A glutamate on one helix of the HTH iclR-type domain-containing protein from Rhodobacterales stood out in this site, touched by all three CDR loops of a nanobody. Around it lay more acidic side chains, a few nonpolar ones and a short loop. All structures and binding effects described here were predicted by a model, and none is an experimental finding.

Target: MNDIRARLDGVRREIEKLKAQESLLLDMLDETPAPKQVRAAKGSVKTTVLDLLDEVGRSGLNAATAVDLAKEKGIDLERGSVSSLLSRLKTDGIVTYDGSAYRLKKFTEMPGITPLRTSSDRSF

Starting nanobody: QVQLVESGGGLVQAEGSLRLSCLVSGDTSRTYSMGWYRQAPGKQREFVARIFSSGHPNYADSVRGRFTISKDNSKKTLYLQMGSLQPEDTAVYYCRLGSYYDYWGQGTQVTVSS

The predicted pose of the binder on its target:
């Protein structure tokens, strides 16, 4: 319907007004409140991923969720680099993998969570 | 513009359950995650749970095993199923949409009585 197109045009005009207001406010602050200025370096990737793993604790991360969480923090990680790093961290014994997520080794055991077993539970 | 409307809060007995809902409207492009935070009186707001666009969840240690986050993309709704509730879970619960800008709901009160 032409009504829907007219509404869309109105929304587009409002978006442009808001963008202009945003630009003006940024200028008035005389600083760049950085909307996520994303960049990544090889050393930065490892430090960033380890910090993310520490933040998420026992929930863990995979390469996709690590990239997403980094983006929320204004950091653009290359997914291939993250995937390779997570695999290497697993091989080095720094993280464990449960089939869906990696986590720092310190988060694979929790105080007060012990599997139940009997003293007679032995393999024969 | 994005709006987040929480519902499902209320008063519940200890060991009870509640399900919170968050209806999301507006432009949700560039959403990286959606989540729940809570704030008890006199405390800082704390992370409860998030779900990434992929569907992978994260939980705070204090709620792991008791709370389940989920989403229904067709209804644009985020859920928090809260089980085994304790008095220390009493707080205002906020829905958050993690994107280029952080969007927050108005909050819904959850009160757990002993």
């Amino acid at each position: 319907m032409n009504d829907i197109r007219a509404r869309l045009d109105g929304v587009r005009r409002e978006i442009e007004k808001l963008k202009a207001q945003e630009s003006l406010l940024l200028d008035m602050l005389d600083e760049t409140p950085a909307p996520k200025q994303v960049r990544a370096a090889k050393g930065s990737v490892k430090t960033t991923v380890l910090d993310l793993l520490d933040e998420v604790g026992r929930s863990g991360l995979n390469a996709a969720t690590a990239v997403d969480l980094a983006k929320e923090k204004g950091i653009d990680l290359e997914r291939g680099s993250v995937s390779s790093l997570l695999s290497r961290l697993k091989t080095d014994g720094i993280v464990t993998y449960d089939g869906s997520a990696y986590r720092l080794k310190k988060f694979t055991e929790m105080p007060g969570i012990t599997p139940l077993r009997t003293s007679s539970d032995r393999s024969f | 513009q994005v709006q987040l409307v929480e519902s499902g809060g209320g008063l519940v007995q200890a060991e009870g359950s509640l399900r919170l809902s968050c209806l999301v409207s507006g432009d949700t492009s560039r959403t990286y995650s959606m989540g729940w935070y809570r704030q008890a009186p006199g405390k800082q707001r704390e992370f409860v749970a998030r779900i990434f666009s992929s569907g992978h969840p994260n939980y705070a240690d204090s709620v792991r095993g008791r709370f389940t986050i989920s989403k229904d993309n067709s209804k644009k709704t985020l859920y928090l199923q809260m089980g085994s509730l304790q008095p220390e879970d009493t707080a205002v619960y906020y829905c958050r949409l993690g994107s280029y800008y952080d969007y927050w709901g108005q909050g819904t009160q959850v009160t757990v009585s002993s």

Residues are numbered sequentially along each chain, without an antibody numbering scheme, and mutations always refer to the binder. The glutamate was the target's E72, which shared a helix with T65, D68, L69 and K71. Target E55 and V56 ended the preceding helix, and the loop from R58 to N62 joined the two. The starting nanobody was the first running best.

The first variant combined S54I in CDR2 with S99G in CDR3. S54 had grazed target T65, and S99 had made a backbone hydrogen bond to target K36. Predicted affinity decreased, and the binder could not be placed reliably. Added bulk at 54 or a looser loop at 99 may have been responsible.

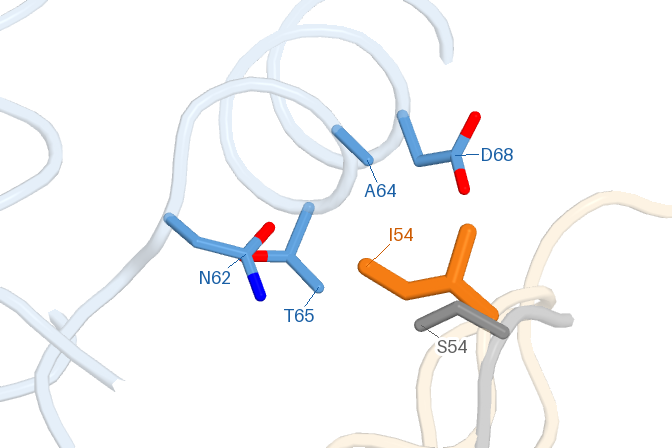
S54I beside target N62, A64, T65 and D68, with the old side chain gray, the new one orange and target residues blue. In every panel, a dashed line is a polar contact in that particular model; some don't hold up in repeat predictions, and the text doesn't count them.

Y32S in CDR1 was paired with Y101F in CDR3. Y32 had rested against target D68, K71 and E72, while Y101 had hydrogen-bonded to target E22. This variant underperformed in silico, with no dependable pose. Losing either the broad ring at 32 or the hydroxyl at 101 could explain it.

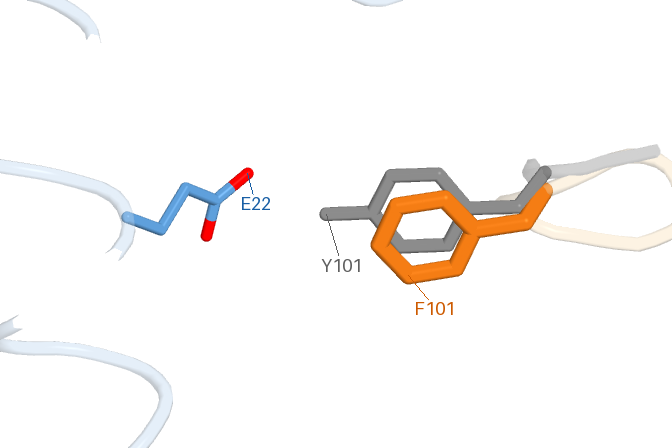
Y101F near target E22, overlaid on the earlier pose.

S33A removed a hydroxyl in CDR1, where serine had bonded to target E72 through both side chain and backbone. Predicted binding was greatly reduced, and the pose became uncertain. Since alanine keeps the backbone, the hydroxyl's bond to the carboxylate was probably the important loss.

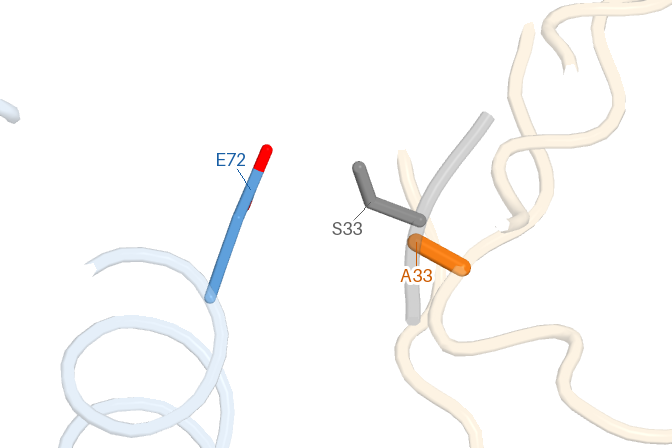
S33A next to target E72.

N58E altered a CDR2 asparagine that had touched target V56 and S59 and hydrogen-bonded to the backbone of G60. Predicted affinity fell, and no clear placement emerged. Glutamate cannot donate hydrogen bonds as an amide does, and its charge may have suited the acidic surroundings poorly.

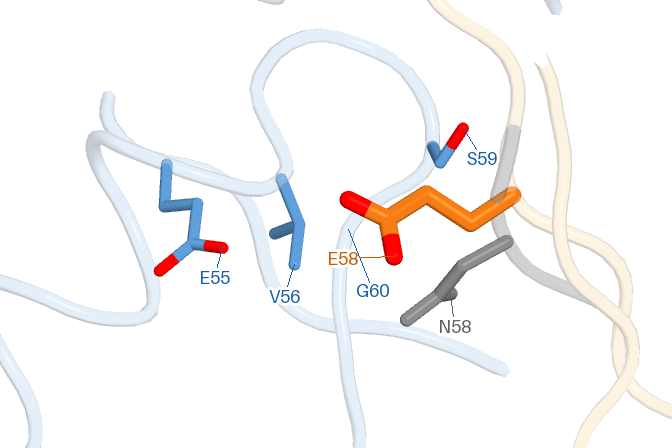
N58E among target E55, V56, S59 and G60.

Y59I changed the neighboring CDR2 residue, whose backbone had bonded to target S59. The variant outperformed the start in silico and became the running best. Isoleucine kept that bond, and binder N58 gained one to the backbone of target V56. The benefit may have been indirect, through a small adjustment of CDR2.

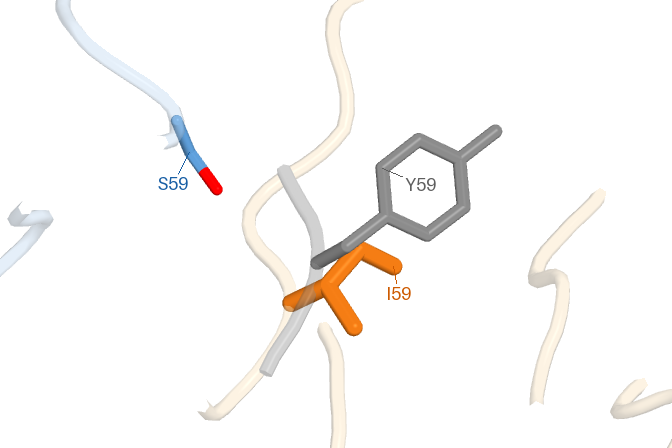
Y59I beside target S59.

R50N, made on this Y59I background, replaced a CDR2 arginine that formed salt bridges with target E55 and E72. Predicted affinity decreased sharply, and the model settled on no pose. A short, neutral amide probably could neither span the two carboxylates nor offset their charge.

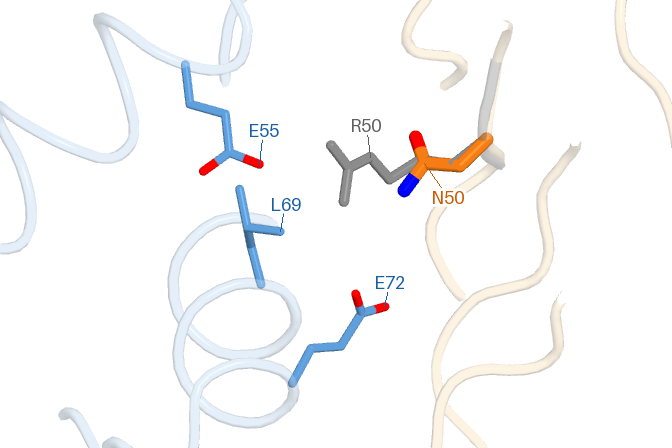
R50N with target E55, L69 and E72, overlaid on the earlier pose.

R50S changed the same bridging arginine, together with S53R at a CDR2 serine that had hydrogen-bonded to target D68. Predicted binding was much reduced, without a trustworthy pose. Losing R50 could have sufficed, and an arginine elsewhere in the loop did not make up for it.

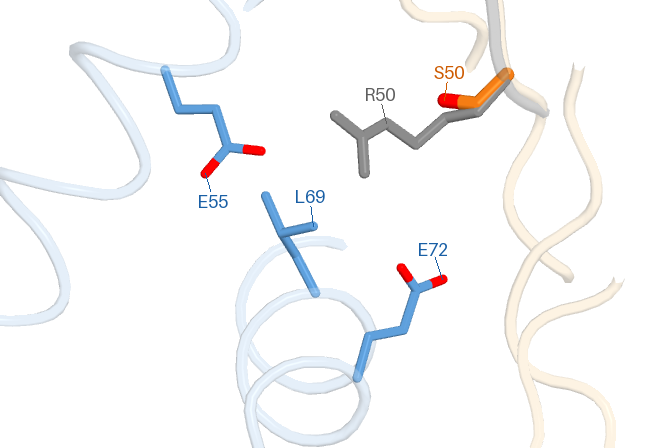
R50S with target E55, L69 and E72, overlaid on the earlier pose.

S33Q came with F52L. S33 had bonded to target E72, and the ring of F52 in CDR2 had covered target T65 and L69. The pair underperformed badly in silico and left the placement unresolved. Glutamine may have been too long for the serine's role, or leucine a poor substitute for a flat ring.

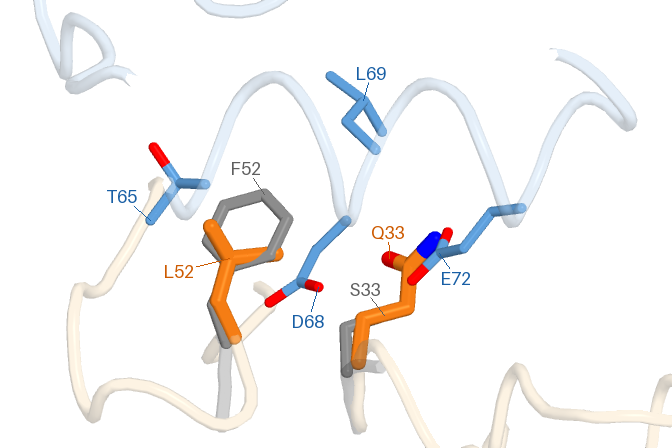
F52L and S33Q facing target T65, D68, L69 and E72, overlaid on the earlier pose.

H56R in CDR2 was combined with Y103L in CDR3. H56 had bonded to the backbone of target S59 and G60 and leaned on T65, whereas Y103 had no stable contact. Predicted affinity dropped steeply, and no reliable complex was obtained. A long, charged chain may have fitted poorly at 56, though an indirect effect of Y103L remained possible.

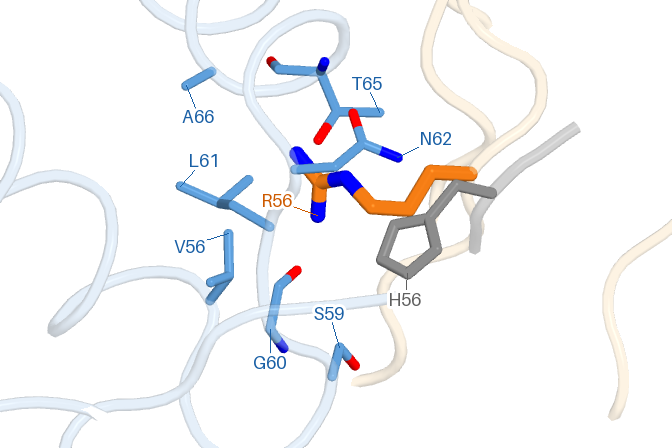
H56R near target V56, S59 to N62, T65 and A66, overlaid on the earlier pose.

S54Y and Y101F changed residues that only brushed target T65 and P33, respectively, in the running best. Predicted binding was nevertheless greatly reduced, with the pose in doubt. Such light contacts did not explain the loss, although tyrosine, like isoleucine earlier, may have crowded position 54.

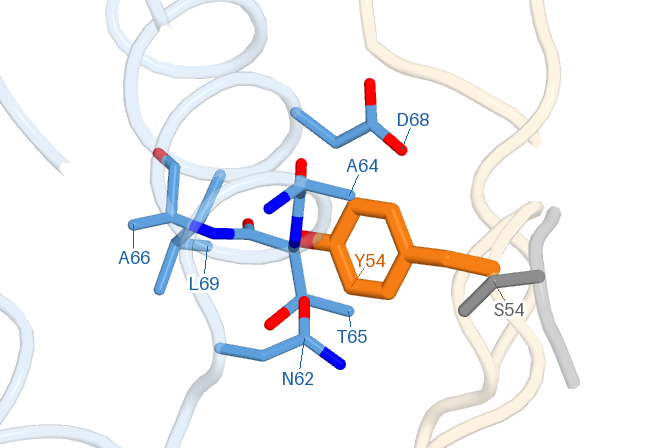
S54Y near target N62, A64, T65, A66, D68 and L69, overlaid on the earlier pose.

F52Y added a hydroxyl to the ring lying on target T65 and L69. It was paired with R96D in CDR3, where arginine had formed a salt bridge with target E72 while sitting close to the like-charged K36. The variant underperformed heavily in silico and could not be positioned with confidence. Aspartate would be expected to repel E72, but the two effects were not separated.

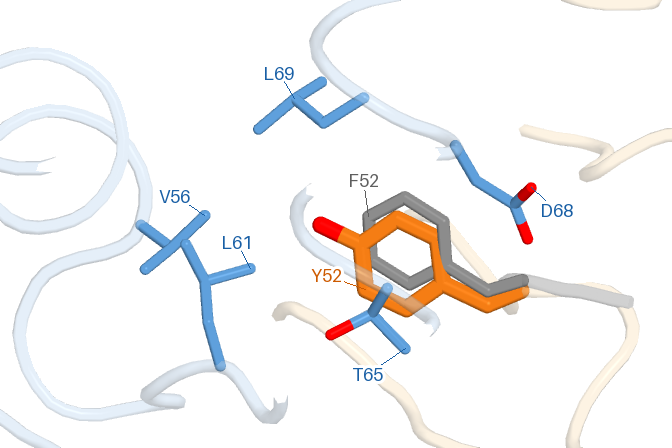
F52Y with target V56, L61, T65, D68 and L69, overlaid on the earlier pose.

F52Y was also tried with Y32F, which removed the hydroxyl from the ring against target D68, K71 and E72. Predicted affinity decreased greatly, again without a firm pose. A polar group may have been unwelcome near target L69, or missed at binder position 32.

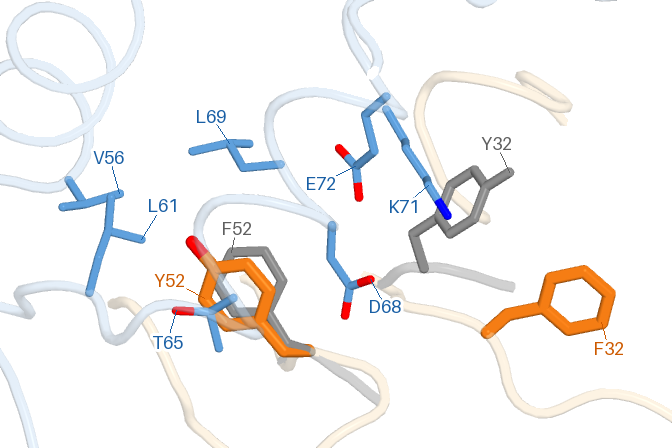
F52Y and Y32F near target V56, L61, T65, D68, L69, K71 and E72, overlaid on the earlier pose.

R50H and H56Q altered both the bridge to target E55 and E72 and the ring beside target S59, G60 and T65. Predicted binding was severely reduced, and the placement was unclear. Histidine is shorter than arginine and mostly neutral, so the lost salt bridges could account for this whatever glutamine did.

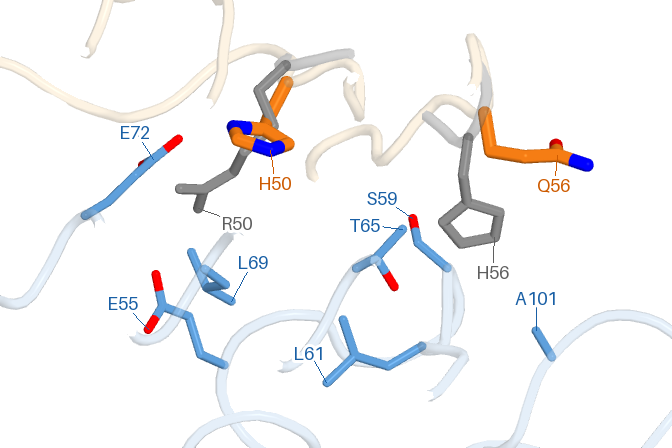
H56Q and R50H with target E55, S59, L61, T65, L69, E72 and A101, overlaid on the earlier pose.

N58S accompanied R96I. N58 had nestled against target V56 and S59, hydrogen-bonding to both, and R96 had paired with target E72. This variant fell far below the running best in silico and yielded no convincing pose. Serine may have lacked the amide's reach, while isoleucine could not form a salt bridge.

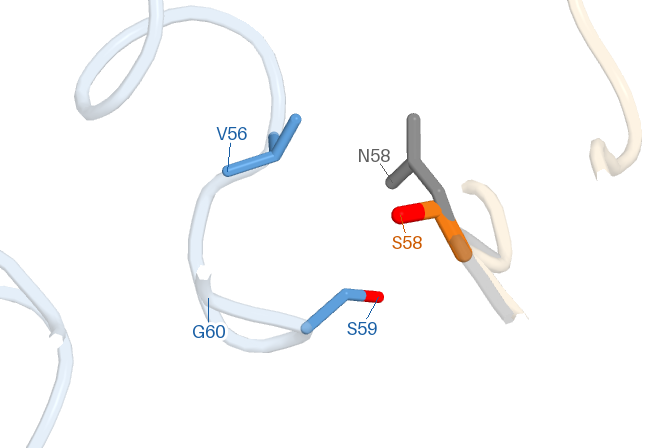
N58S beside target V56, S59 and G60, overlaid on the earlier pose.

H56F was combined with Y100R in CDR3. H56 had touched target T65 and bonded to the loop backbone, and Y100 had rested on target P35. Predicted affinity increased, and both mutations entered the running best. In a shifted pose, F56 lay against target G60, T65 and A101, and R100 still touched P35. Nonpolar contact may have outweighed the histidine's hydrogen bonds, or extra positive charge may have suited the acidic target; neither mutation was tested alone.

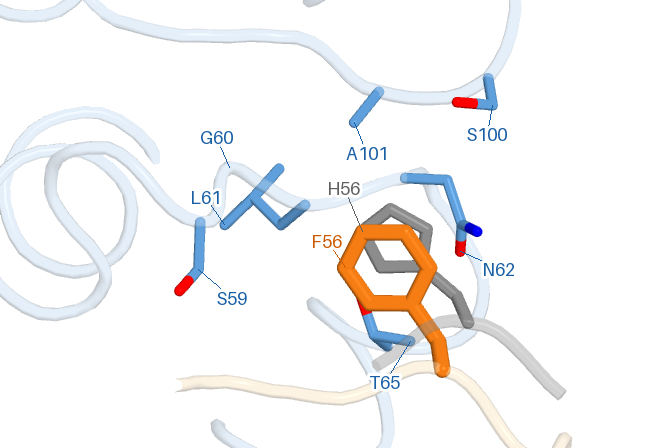
H56F among target S59 to N62, T65, S100 and A101.

G98S and Y103D both lay in CDR3, where G98 had skimmed target E72 and Y103 had no lasting contact. Predicted binding was improved, and both were kept. The pose moved again, with S98 pressed against E72 and D103 still without a steady partner. Binder S53 bonded to target D68, while binder S33 lost its backbone bond to E72 but kept the side-chain one. Serine may have filled a small gap or stiffened the loop, though the credit could not be divided.

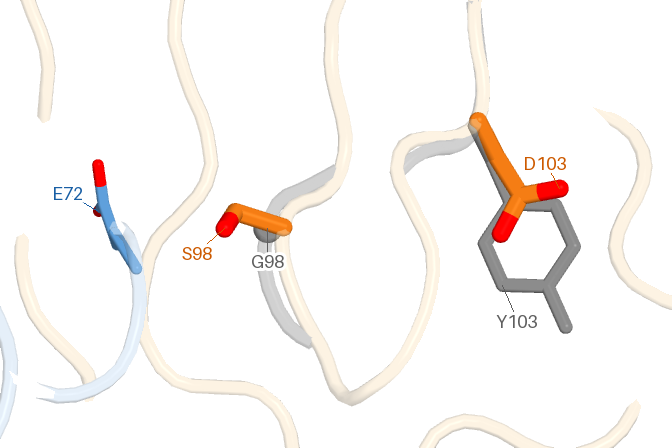
G98S and Y103D with target E72, the old binder overlaid on the new pose.

That variant, carrying H56F, Y59I, G98S, Y100R and Y103D, was the best overall. It far outperformed the start in silico, although its interface was predicted with only moderate confidence. The model also showed salt bridges from binder R100 to target D27 and from framework D61 to target R58.

Final nanobody: QVQLVESGGGLVQAEGSLRLSCLVSGDTSRTYSMGWYRQAPGKQREFVARIFSSGFPNIADSVRGRFTISKDNSKKTLYLQMGSLQPEDTAVYYCRLSSRYDDWGQGTQVTVSS

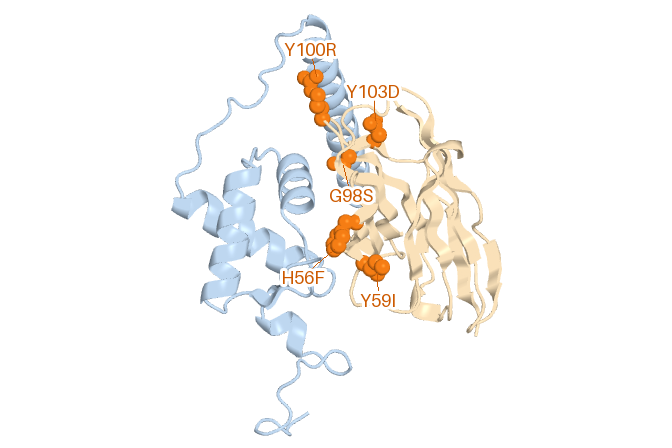
The final complex, with the target pale blue, the binder pale orange and side chains that differ from the start as orange spheres.

The predictions favored a binder built around the target's carboxylates, with a long cation at 50 spanning E55 and E72 and a small hydroxyl at 33 bonding to E72. Single mutations supported these two most directly, along with asparagine at 58 against the target's loop and isoleucine at 59. Paired mutations suggested, less firmly, arginine at 96 and serine at 98 beside target E72, tyrosine at 32 and serine at 53 near D68, and arginine at 100 toward D27. They also favored phenylalanines at 52 and 56 over the patch around target T65. The changes to avoid were removing the charge at 50 or the hydroxyl at 33, placing an acid at 58 and probably at 96, and possibly adding bulk at 54 or polarity at 52.